Fitting a two-helix minibinder to an HTH-type transcriptional regulator

A phenylalanine at the end of a helix, next to a serine, marks one edge of the binding site on this bacterial HTH-type transcriptional regulator. The starting binder was a 63-residue miniprotein with two helices. Nothing was tested at the bench: the structures and all effects on binding are model predictions.

Target sequence: MDSLHPAKREMIEAGGRTAQSFGLSRLLGQIYTLLYLNKGALSLDAIAESLGVSKASVSIACRQLESWGAVKRSWVKGDRRDYYVAETDFRRILGNGLLGSVLKKLDSAKVQIERSLGLLESRAGDSEDAEFLRDRLKEAEEFRNKISRLLDNPIVRTLL

Starting binder: DPYPPFRKFYEELTSRLERIVRALEEAAEESDGDEADELEEQIELTRAFIRAADRPWNRAVNQ

Here is the predicted structure of the unmutated complex.
Amino acid sequence: MDSLHPAKREMIEAGGRTAQSFGLSRLLGQIYTLLYLNKGALSLDAIAESLGVSKASVSIACRQLESWGAVKRSWVKGDRRDYYVAETDFRRILGNGLLGSVLKKLDSAKVQIERSLGLLESRAGDSEDAEFLRDRLKEAEEFRNKISRLLDNPIVRTLL
Amino acid sequence: DPYPPFRKFYEELTSRLERIVRALEEAAEESDGDEADELEEQIELTRAFIRAADRPWNRAVNQ
Repeated sequence: MDSLHPAKREMIEAGGRTAQSFGLSRLLGQIYTLLYLNKGALSLDAIAESLGVSKASVSIACRQLESWGAVKRSWVKGDRRDYYVAETDFRRILGNGLLGSVLKKLDSAKVQIERSLGLLESRAGDSEDAEFLRDRLKEAEEFRNKISRLLDNPIVRTLL
Repeated sequence: DPYPPFRKFYEELTSRLERIVRALEEAAEESDGDEADELEEQIELTRAFIRAADRPWNRAVNQ
């Protein structure tokens, strides 16, 4: 942090606060902003050193950002380390990475809800507690399905 | 505004969602019965996403 230009440091802190306001980790916003403001790619070690955080934390955050299409792996000739660069085309973040990540999470939620309902029916029968839990799981399932149908609508897929 | 990358992302996202609302409204007007009801539900859900994004963005800008 102390090797960064003060204006860059202020932007990185603001990026962290912006991410937090959306319910994301502060580190995600800081890494994206650092990479956005950097000429060229940075290794995980360089990112960790610049932000004063562990390489392990940076690795986890970079994988999350990559899954959204917000950062890309970059190739440095003669170096096998992982380098990252920010994706600056926000249409690609929205369309090619983030939508895919949301669809994957919706599929995972479907599997988890179905598994829980299956366990409930095989073990609990018709007790009042089991009936309450089943009703809540069915409500969660219906909501997930509404989002999935929205994202599967051709109109939405074309314009998103 | 000190956050140009997040601002552009927010504006692009909300612009796309608003275009989606308009297209869904047109489709619902040309539909009947259960299909129109489904499209109206999708309009309401999309509008809810727009509102949900707006509140955190306003907090971030005002800090």

That phenylalanine is the target's Phe22, and the far end of binder helix 2 lay against it. Helix 1 ran from the target's Thr18 and Tyr32, past Phe90 and Leu94, to its C-terminal leucines, while the earlier turns of helix 2 covered Lys146 through Asn153. Each round made substitutions in the current lead, the best binder so far, and was judged against it.

Round 1 tried L45F/F49W in helix 2, and predicted affinity decreased sharply. The binder's Leu45 had rested on the target's Lys146, Ile147 and Leu150, and Phe49 on the latter two. Phe45 reached Phe143 and kept Leu150, but Trp49 only grazed the surface. Neither held Ile147, suggesting that the bigger rings fitted this patch poorly.

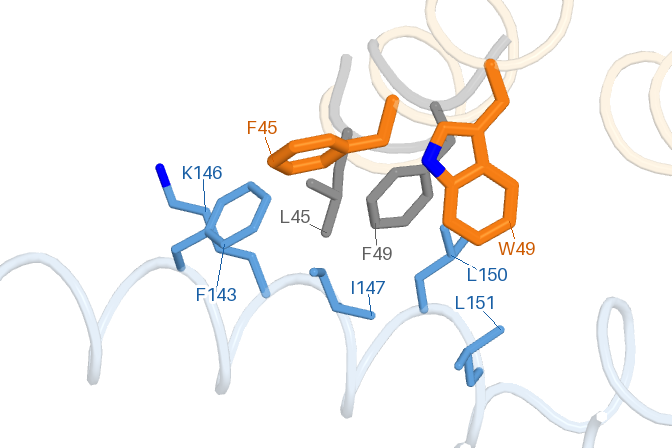
L45F/F49W near target Phe143, Lys146, Ile147, Leu150 and Leu151, with old side chains gray, new ones orange and target residues blue. Each close-up shows one of several predicted models, with close polar atoms joined by dashes; the description keeps to bonds found in a majority of the models.

Y3N/T46W, in round 2, was predicted to be severely damaging. Asn3, in the binder's N-terminal loop, added a hydrogen bond to the target's Thr18. In helix 2, Trp46 pressed on the target's Leu150, Leu151 and Val156, where threonine had hardly reached. However, the binder's Glu41 lost its salt bridge to Arg149, perhaps because the indole displaced the helix.

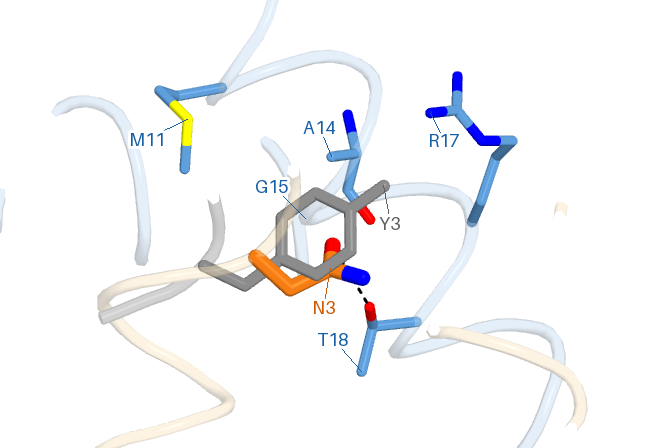
Y3N beside target Ala14, Arg17 and Thr18.

With R19K/I20M in round 3, predicted affinity decreased. Position 19 in helix 1 stayed marginal, and Met20 met the same target residues as Ile20: Val156, Leu159 and Leu160. The binder's Arg16 no longer leaned on Leu160, but the contacts offer little further explanation.

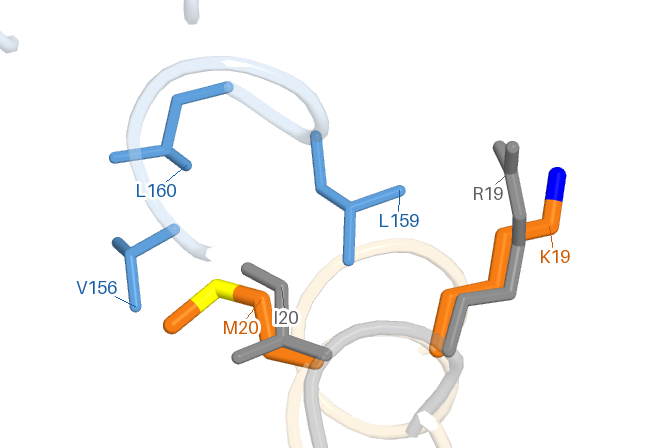
R19K/I20M with target Val156, Leu159 and Leu160.

Round 4, Y3A/T46S, was predicted to be tolerated, with no real change, so the starting design remained the current lead. Ala3 still touched the target's Ala14, and Ser46 skimmed Leu150 as threonine had. Neither original side chain appeared essential.

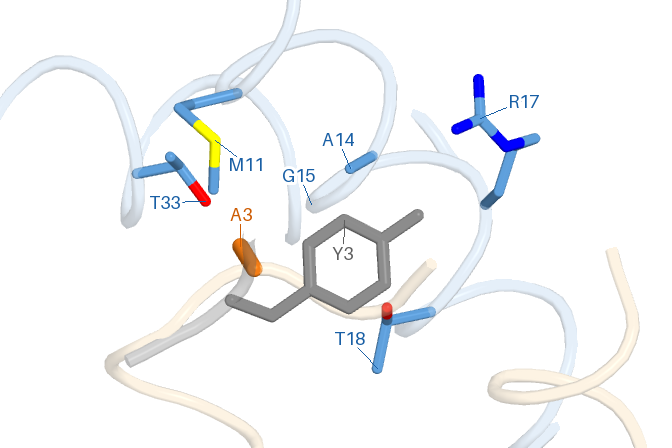
Y3A near target Met11, Ala14, Arg17 and Thr18.

Y3Q/E38K left predicted affinity essentially unchanged in round 5 and was not kept. Gln3 only brushed the target's Met11, and Lys38 in helix 2 gave up the glutamate's salt bridge to the target's Arg149. That charge pair seemed dispensable.

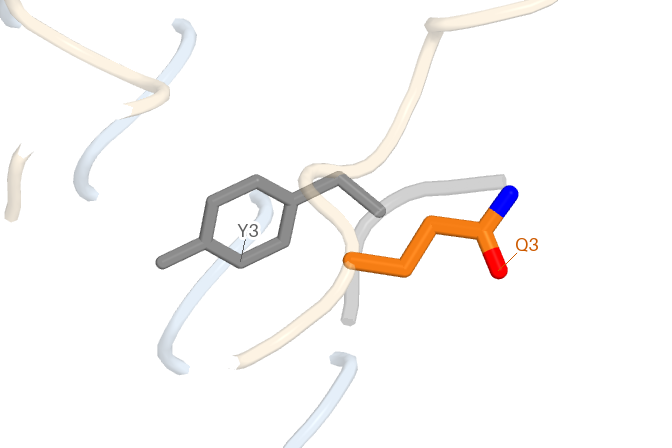
Y3Q, with the old binder laid onto the new pose and no target residue close enough to draw.

Round 6 brought F6W/F9L to helix 1, and predicted affinity increased. The binder's Phe6 had covered the target's Gly15 and Thr18. Trp6 kept both, extended to Gly29 and Tyr32, and hydrogen-bonded to Thr33. Glycines leave room for a broad ring, and tryptophan has an NH donor that phenylalanine lacks. Leu9 retained the target's Phe90 and Leu94 while releasing Ile93 and Leu98. The indole is a plausible source of the gain, though it was not tested alone. This pair entered the current lead.

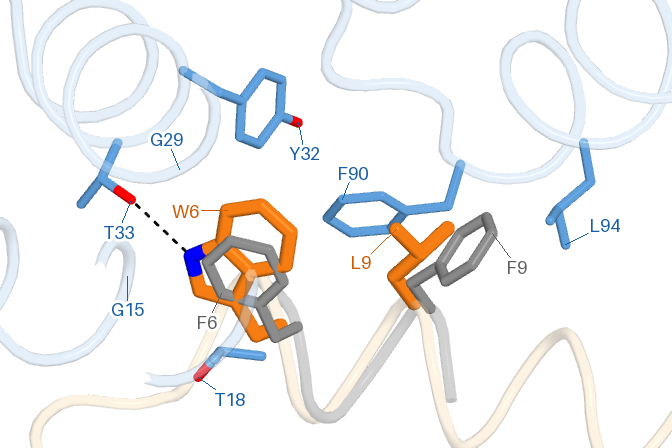
F6W/F9L among target Gly15, Thr18, Gly29, Tyr32, Thr33, Phe90 and Leu94.

For F49Y/P56I in round 7, the prediction was a large decrease in affinity. Tyr49 lost the phenylalanine's hold on the target's Ile147 and Leu150, possibly because a hydroxyl suits that greasy surface badly. Late in helix 2, Ile56 still lay on the target's Ser21 and Phe22, but the backbone hydrogen bond to Ser21 was gone.

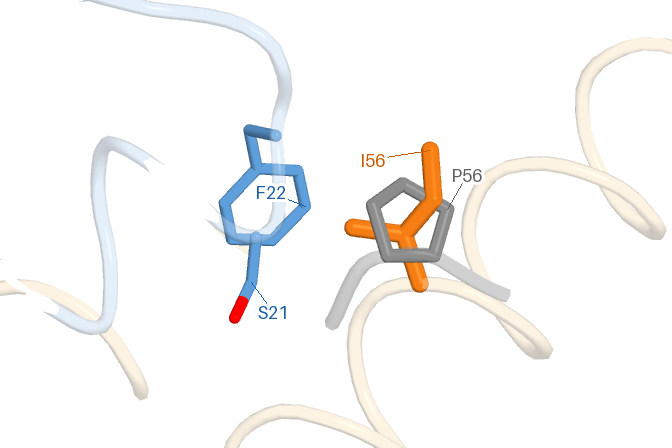
P56I against target Ser21 and Phe22.

L24F/F49M, round 8, was predicted to be strongly damaging. In helix 1, Phe24 spread from the leucine's partner, target Ile155, onto Leu150, Asn153 and Val156. Meanwhile Met49 scarcely reached Leu150, and the binder's Gln42 lost its hydrogen bond to Asn153. The wider footprint evidently did not compensate.

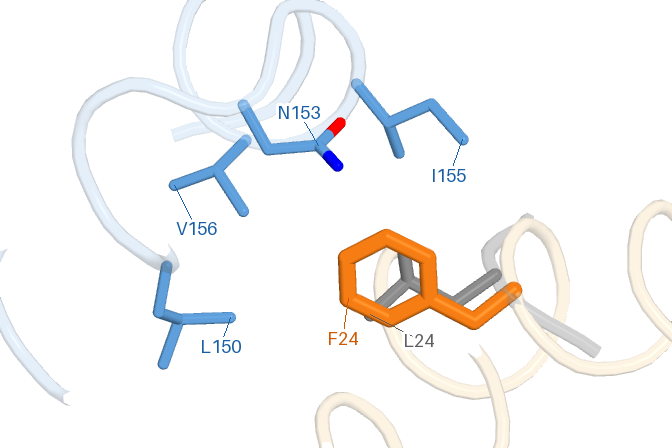
L24F with target Leu150, Asn153, Ile155 and Val156.

Predicted affinity decreased steeply with P2S/L13Q in round 9. The binder's Pro2 had nestled against the target's Glu10, Met11 and Ala14, and Leu13 against Leu94. Ser2 found no stable partner, Gln13 left Leu94, and the binder shifted. Both substitutions put polar groups where nonpolar ones had packed, a likely cost.

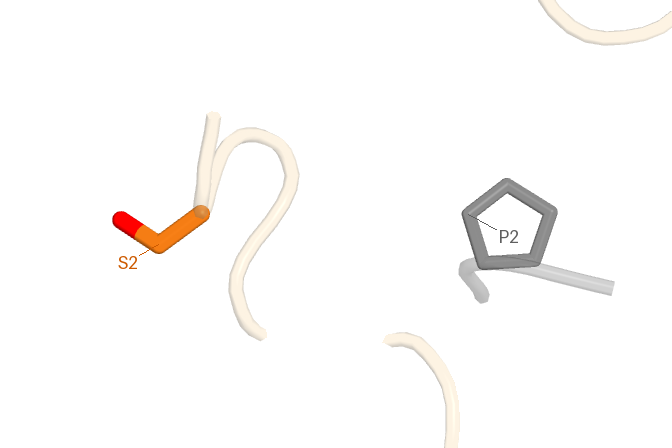
P2S, with the old binder laid onto the new pose and no target residue within drawing range.

Round 10 tested E40R/Q42F in helix 2, which was predicted to be damaging. Position 40 made no lasting target contact either way. Phe42 lay across the target's Arg149, Leu150 and Asn153 but could not make the glutamine's hydrogen bond to Asn153. The binder's distant Pro2 also lost its contacts.

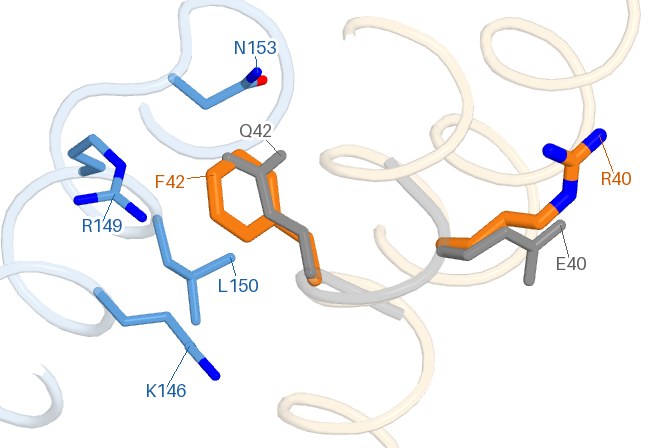
E40R/Q42F near target Lys146, Arg149, Leu150 and Asn153.

In round 11, P2N/E12Q decreased predicted affinity. Asn2 let go of the target, and the binder's Tyr3 lost Ala14 and a hydrogen bond to Arg17. In helix 1, Gln12 moved from the target's Arg91 and Leu94 to Phe90, with no negative charge left to complement the arginine.

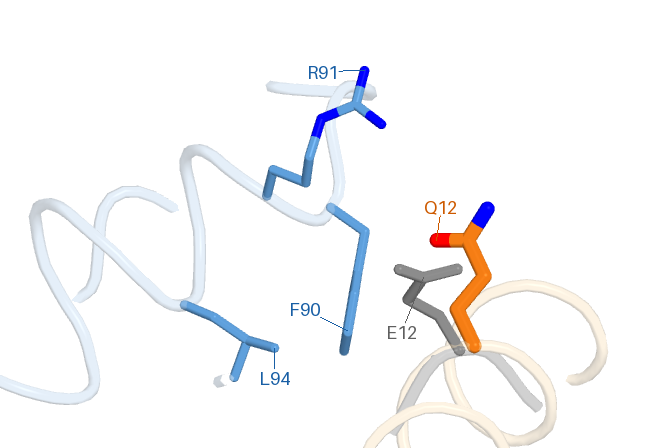
E12Q beside target Phe90, Arg91 and Leu94.

E12Q/L39M, round 12, was also predicted to be damaging. Gln12 made only glancing contact with the target's Phe90 and Leu94, while Met39 in helix 2 stayed as peripheral to Asn153 as leucine had been. Two setbacks sharing E12Q suggest that an acid suits this spot, without isolating it.

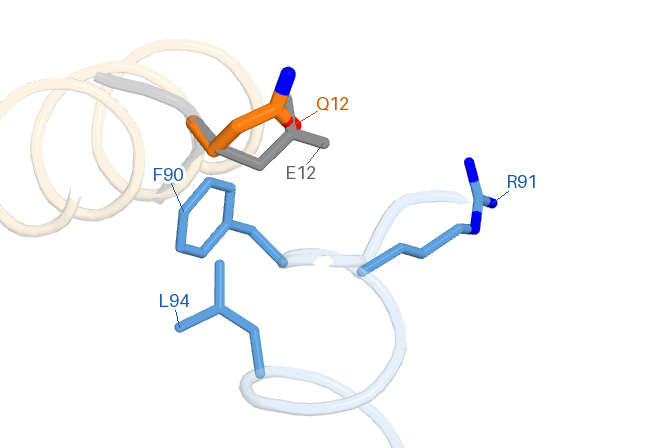
E12Q with target Phe90, Arg91 and Leu94.

Round 13 introduced R16Q/L39I, and predicted affinity decreased. The binder's Arg16 had sat near the like-charged target Arg91, but it also lay against Leu160 and hydrogen-bonded to its backbone. The shorter Gln16 lost that grip, which may have outweighed any relief of repulsion. Ile39 had no consistent contact.

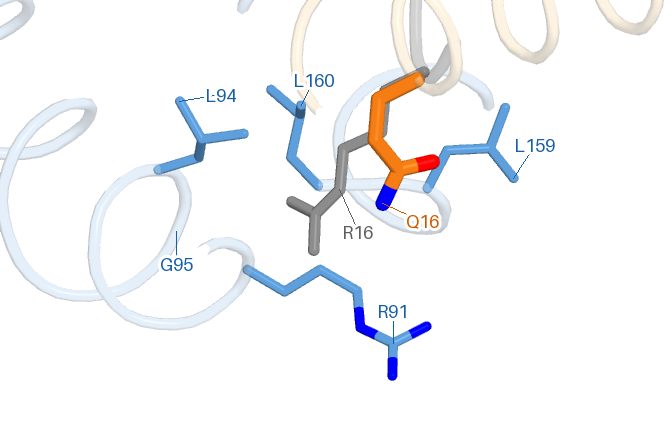
R16Q near target Arg91, Leu94, Leu159 and Leu160.

A23L/E38D was predicted to be highly damaging in round 14. Leu23 in helix 1 settled on the target's Ile155, Asp38 lost the salt bridge to Arg149, and the binder's Phe49 slipped off Ile147. Since round 5 had lost that bridge harmlessly, crowding by Leu23 is the more tempting inference.

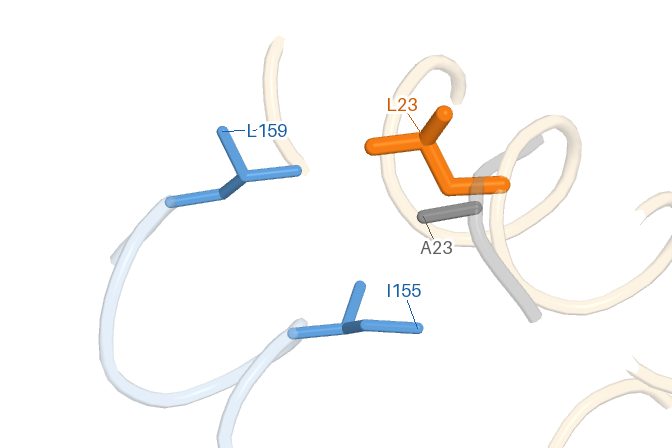
A23L next to target Ile155 and Leu159.

Round 15 made I20L/L24I, and predicted affinity decreased dramatically. The original binder residues had covered the target's Ile155, Val156, Leu159 and Leu160. The variant could not be placed reliably, so its contacts are unknown. As only side-chain branching changed, exact shape may matter here.

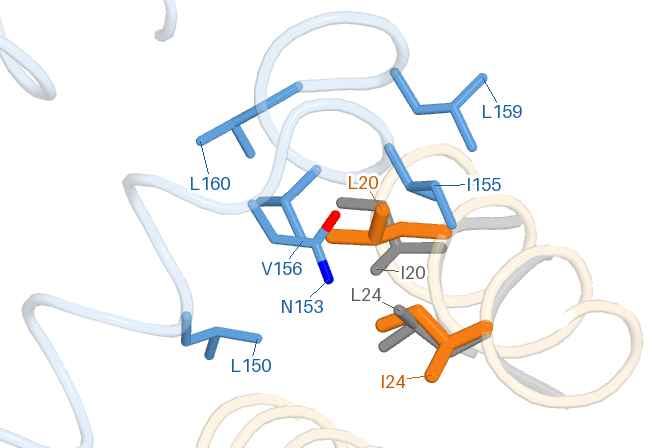
I20L/L24I laid onto the earlier design's pose, near target Ile155, Val156, Leu159 and Leu160.

A53V/P56N, in round 16, was predicted to be advantageous. In helix 2, Ala53 had barely reached the target's Phe22, whereas valine's extra methyl groups rested on it. Asn56 preserved the proline's contacts with Ser21 and Phe22, including the backbone hydrogen bond. Better cover of Phe22 may explain the gain, which came even though the binder's Phe49 left Ile147 and Leu150. Both substitutions joined the current lead.

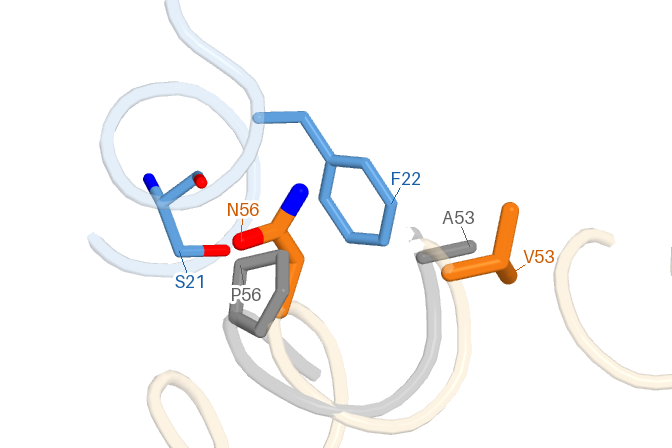
A53V/P56N against target Ser21 and Phe22.

Round 17 combined L24F/Q42F, which was predicted to be tolerated but brought no gain and was not adopted. Both rings gathered over the target's Leu150 and Asn153. Their added packing perhaps offset the loss of the Asn153 hydrogen bond and of the binder's Glu41 salt bridge to Arg149.

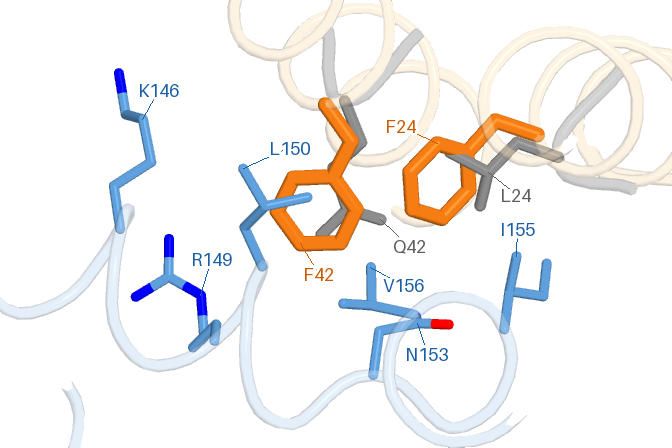
L24F/Q42F around target Arg149, Leu150, Asn153, Ile155 and Val156.

With L39N/Q42F in round 18, predicted affinity decreased. Asn39 remained at the fringe of the target's Asn153, and Phe42 again traded a hydrogen bond for packing, this time without a ring at position 24 to share the surface.

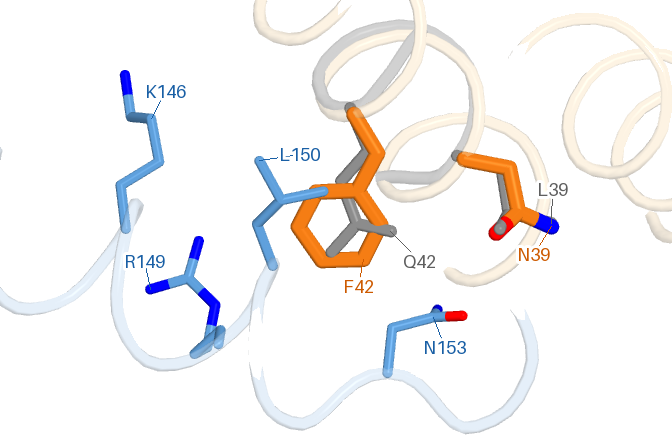
L39N/Q42F near target Lys146, Arg149, Leu150 and Asn153.

The best design overall came from round 16 and carried F6W/F9L/A53V/P56N. Its interface was modelled with confidence, and its predicted affinity was far higher than at the start.

Final binder: DPYPPWRKLYEELTSRLERIVRALEEAAEESDGDEADELEEQIELTRAFIRAVDRNWNRAVNQ

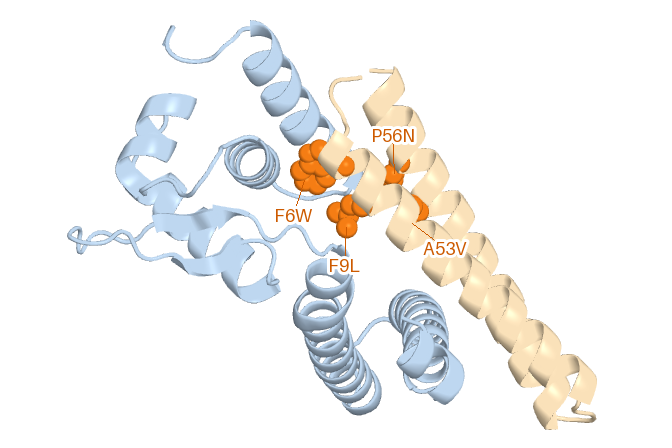
The final complex, with the target pale blue, the binder pale orange and side chains that differ from the start as orange spheres.

Because substitutions came in pairs, the lessons for single positions are inferences. At the start of the binder, the predictions favor Pro2 against the target's Met11 and Ala14, and a tryptophan at position 6 that covers Gly15 and Gly29 and donates to Thr33. Along helix 1, they favor leucines at 9 and 13 on the target's Leu94, an acid at 12 beside Arg91, a long donor such as arginine at 16 for Leu160, and isoleucine at 20 on Val156 and Leu159. In helix 2, they favor leucine at 45 on the target's Ile147 and Leu150, glutamine at 42 for Asn153, a compact hydrophobe at 53 on Phe22, and a residue at 56 that preserves the backbone bond to Ser21.

Binder positions 3 and 38 looked more forgiving. The predictions argue against polar residues at 2 and 13, extra bulk at 23, 45 and 46, and swapping the branching at 20 and 24. They also favor leaving Phe49 alone: every pair that replaced it fared much worse, even though it no longer packed on the target in the final model.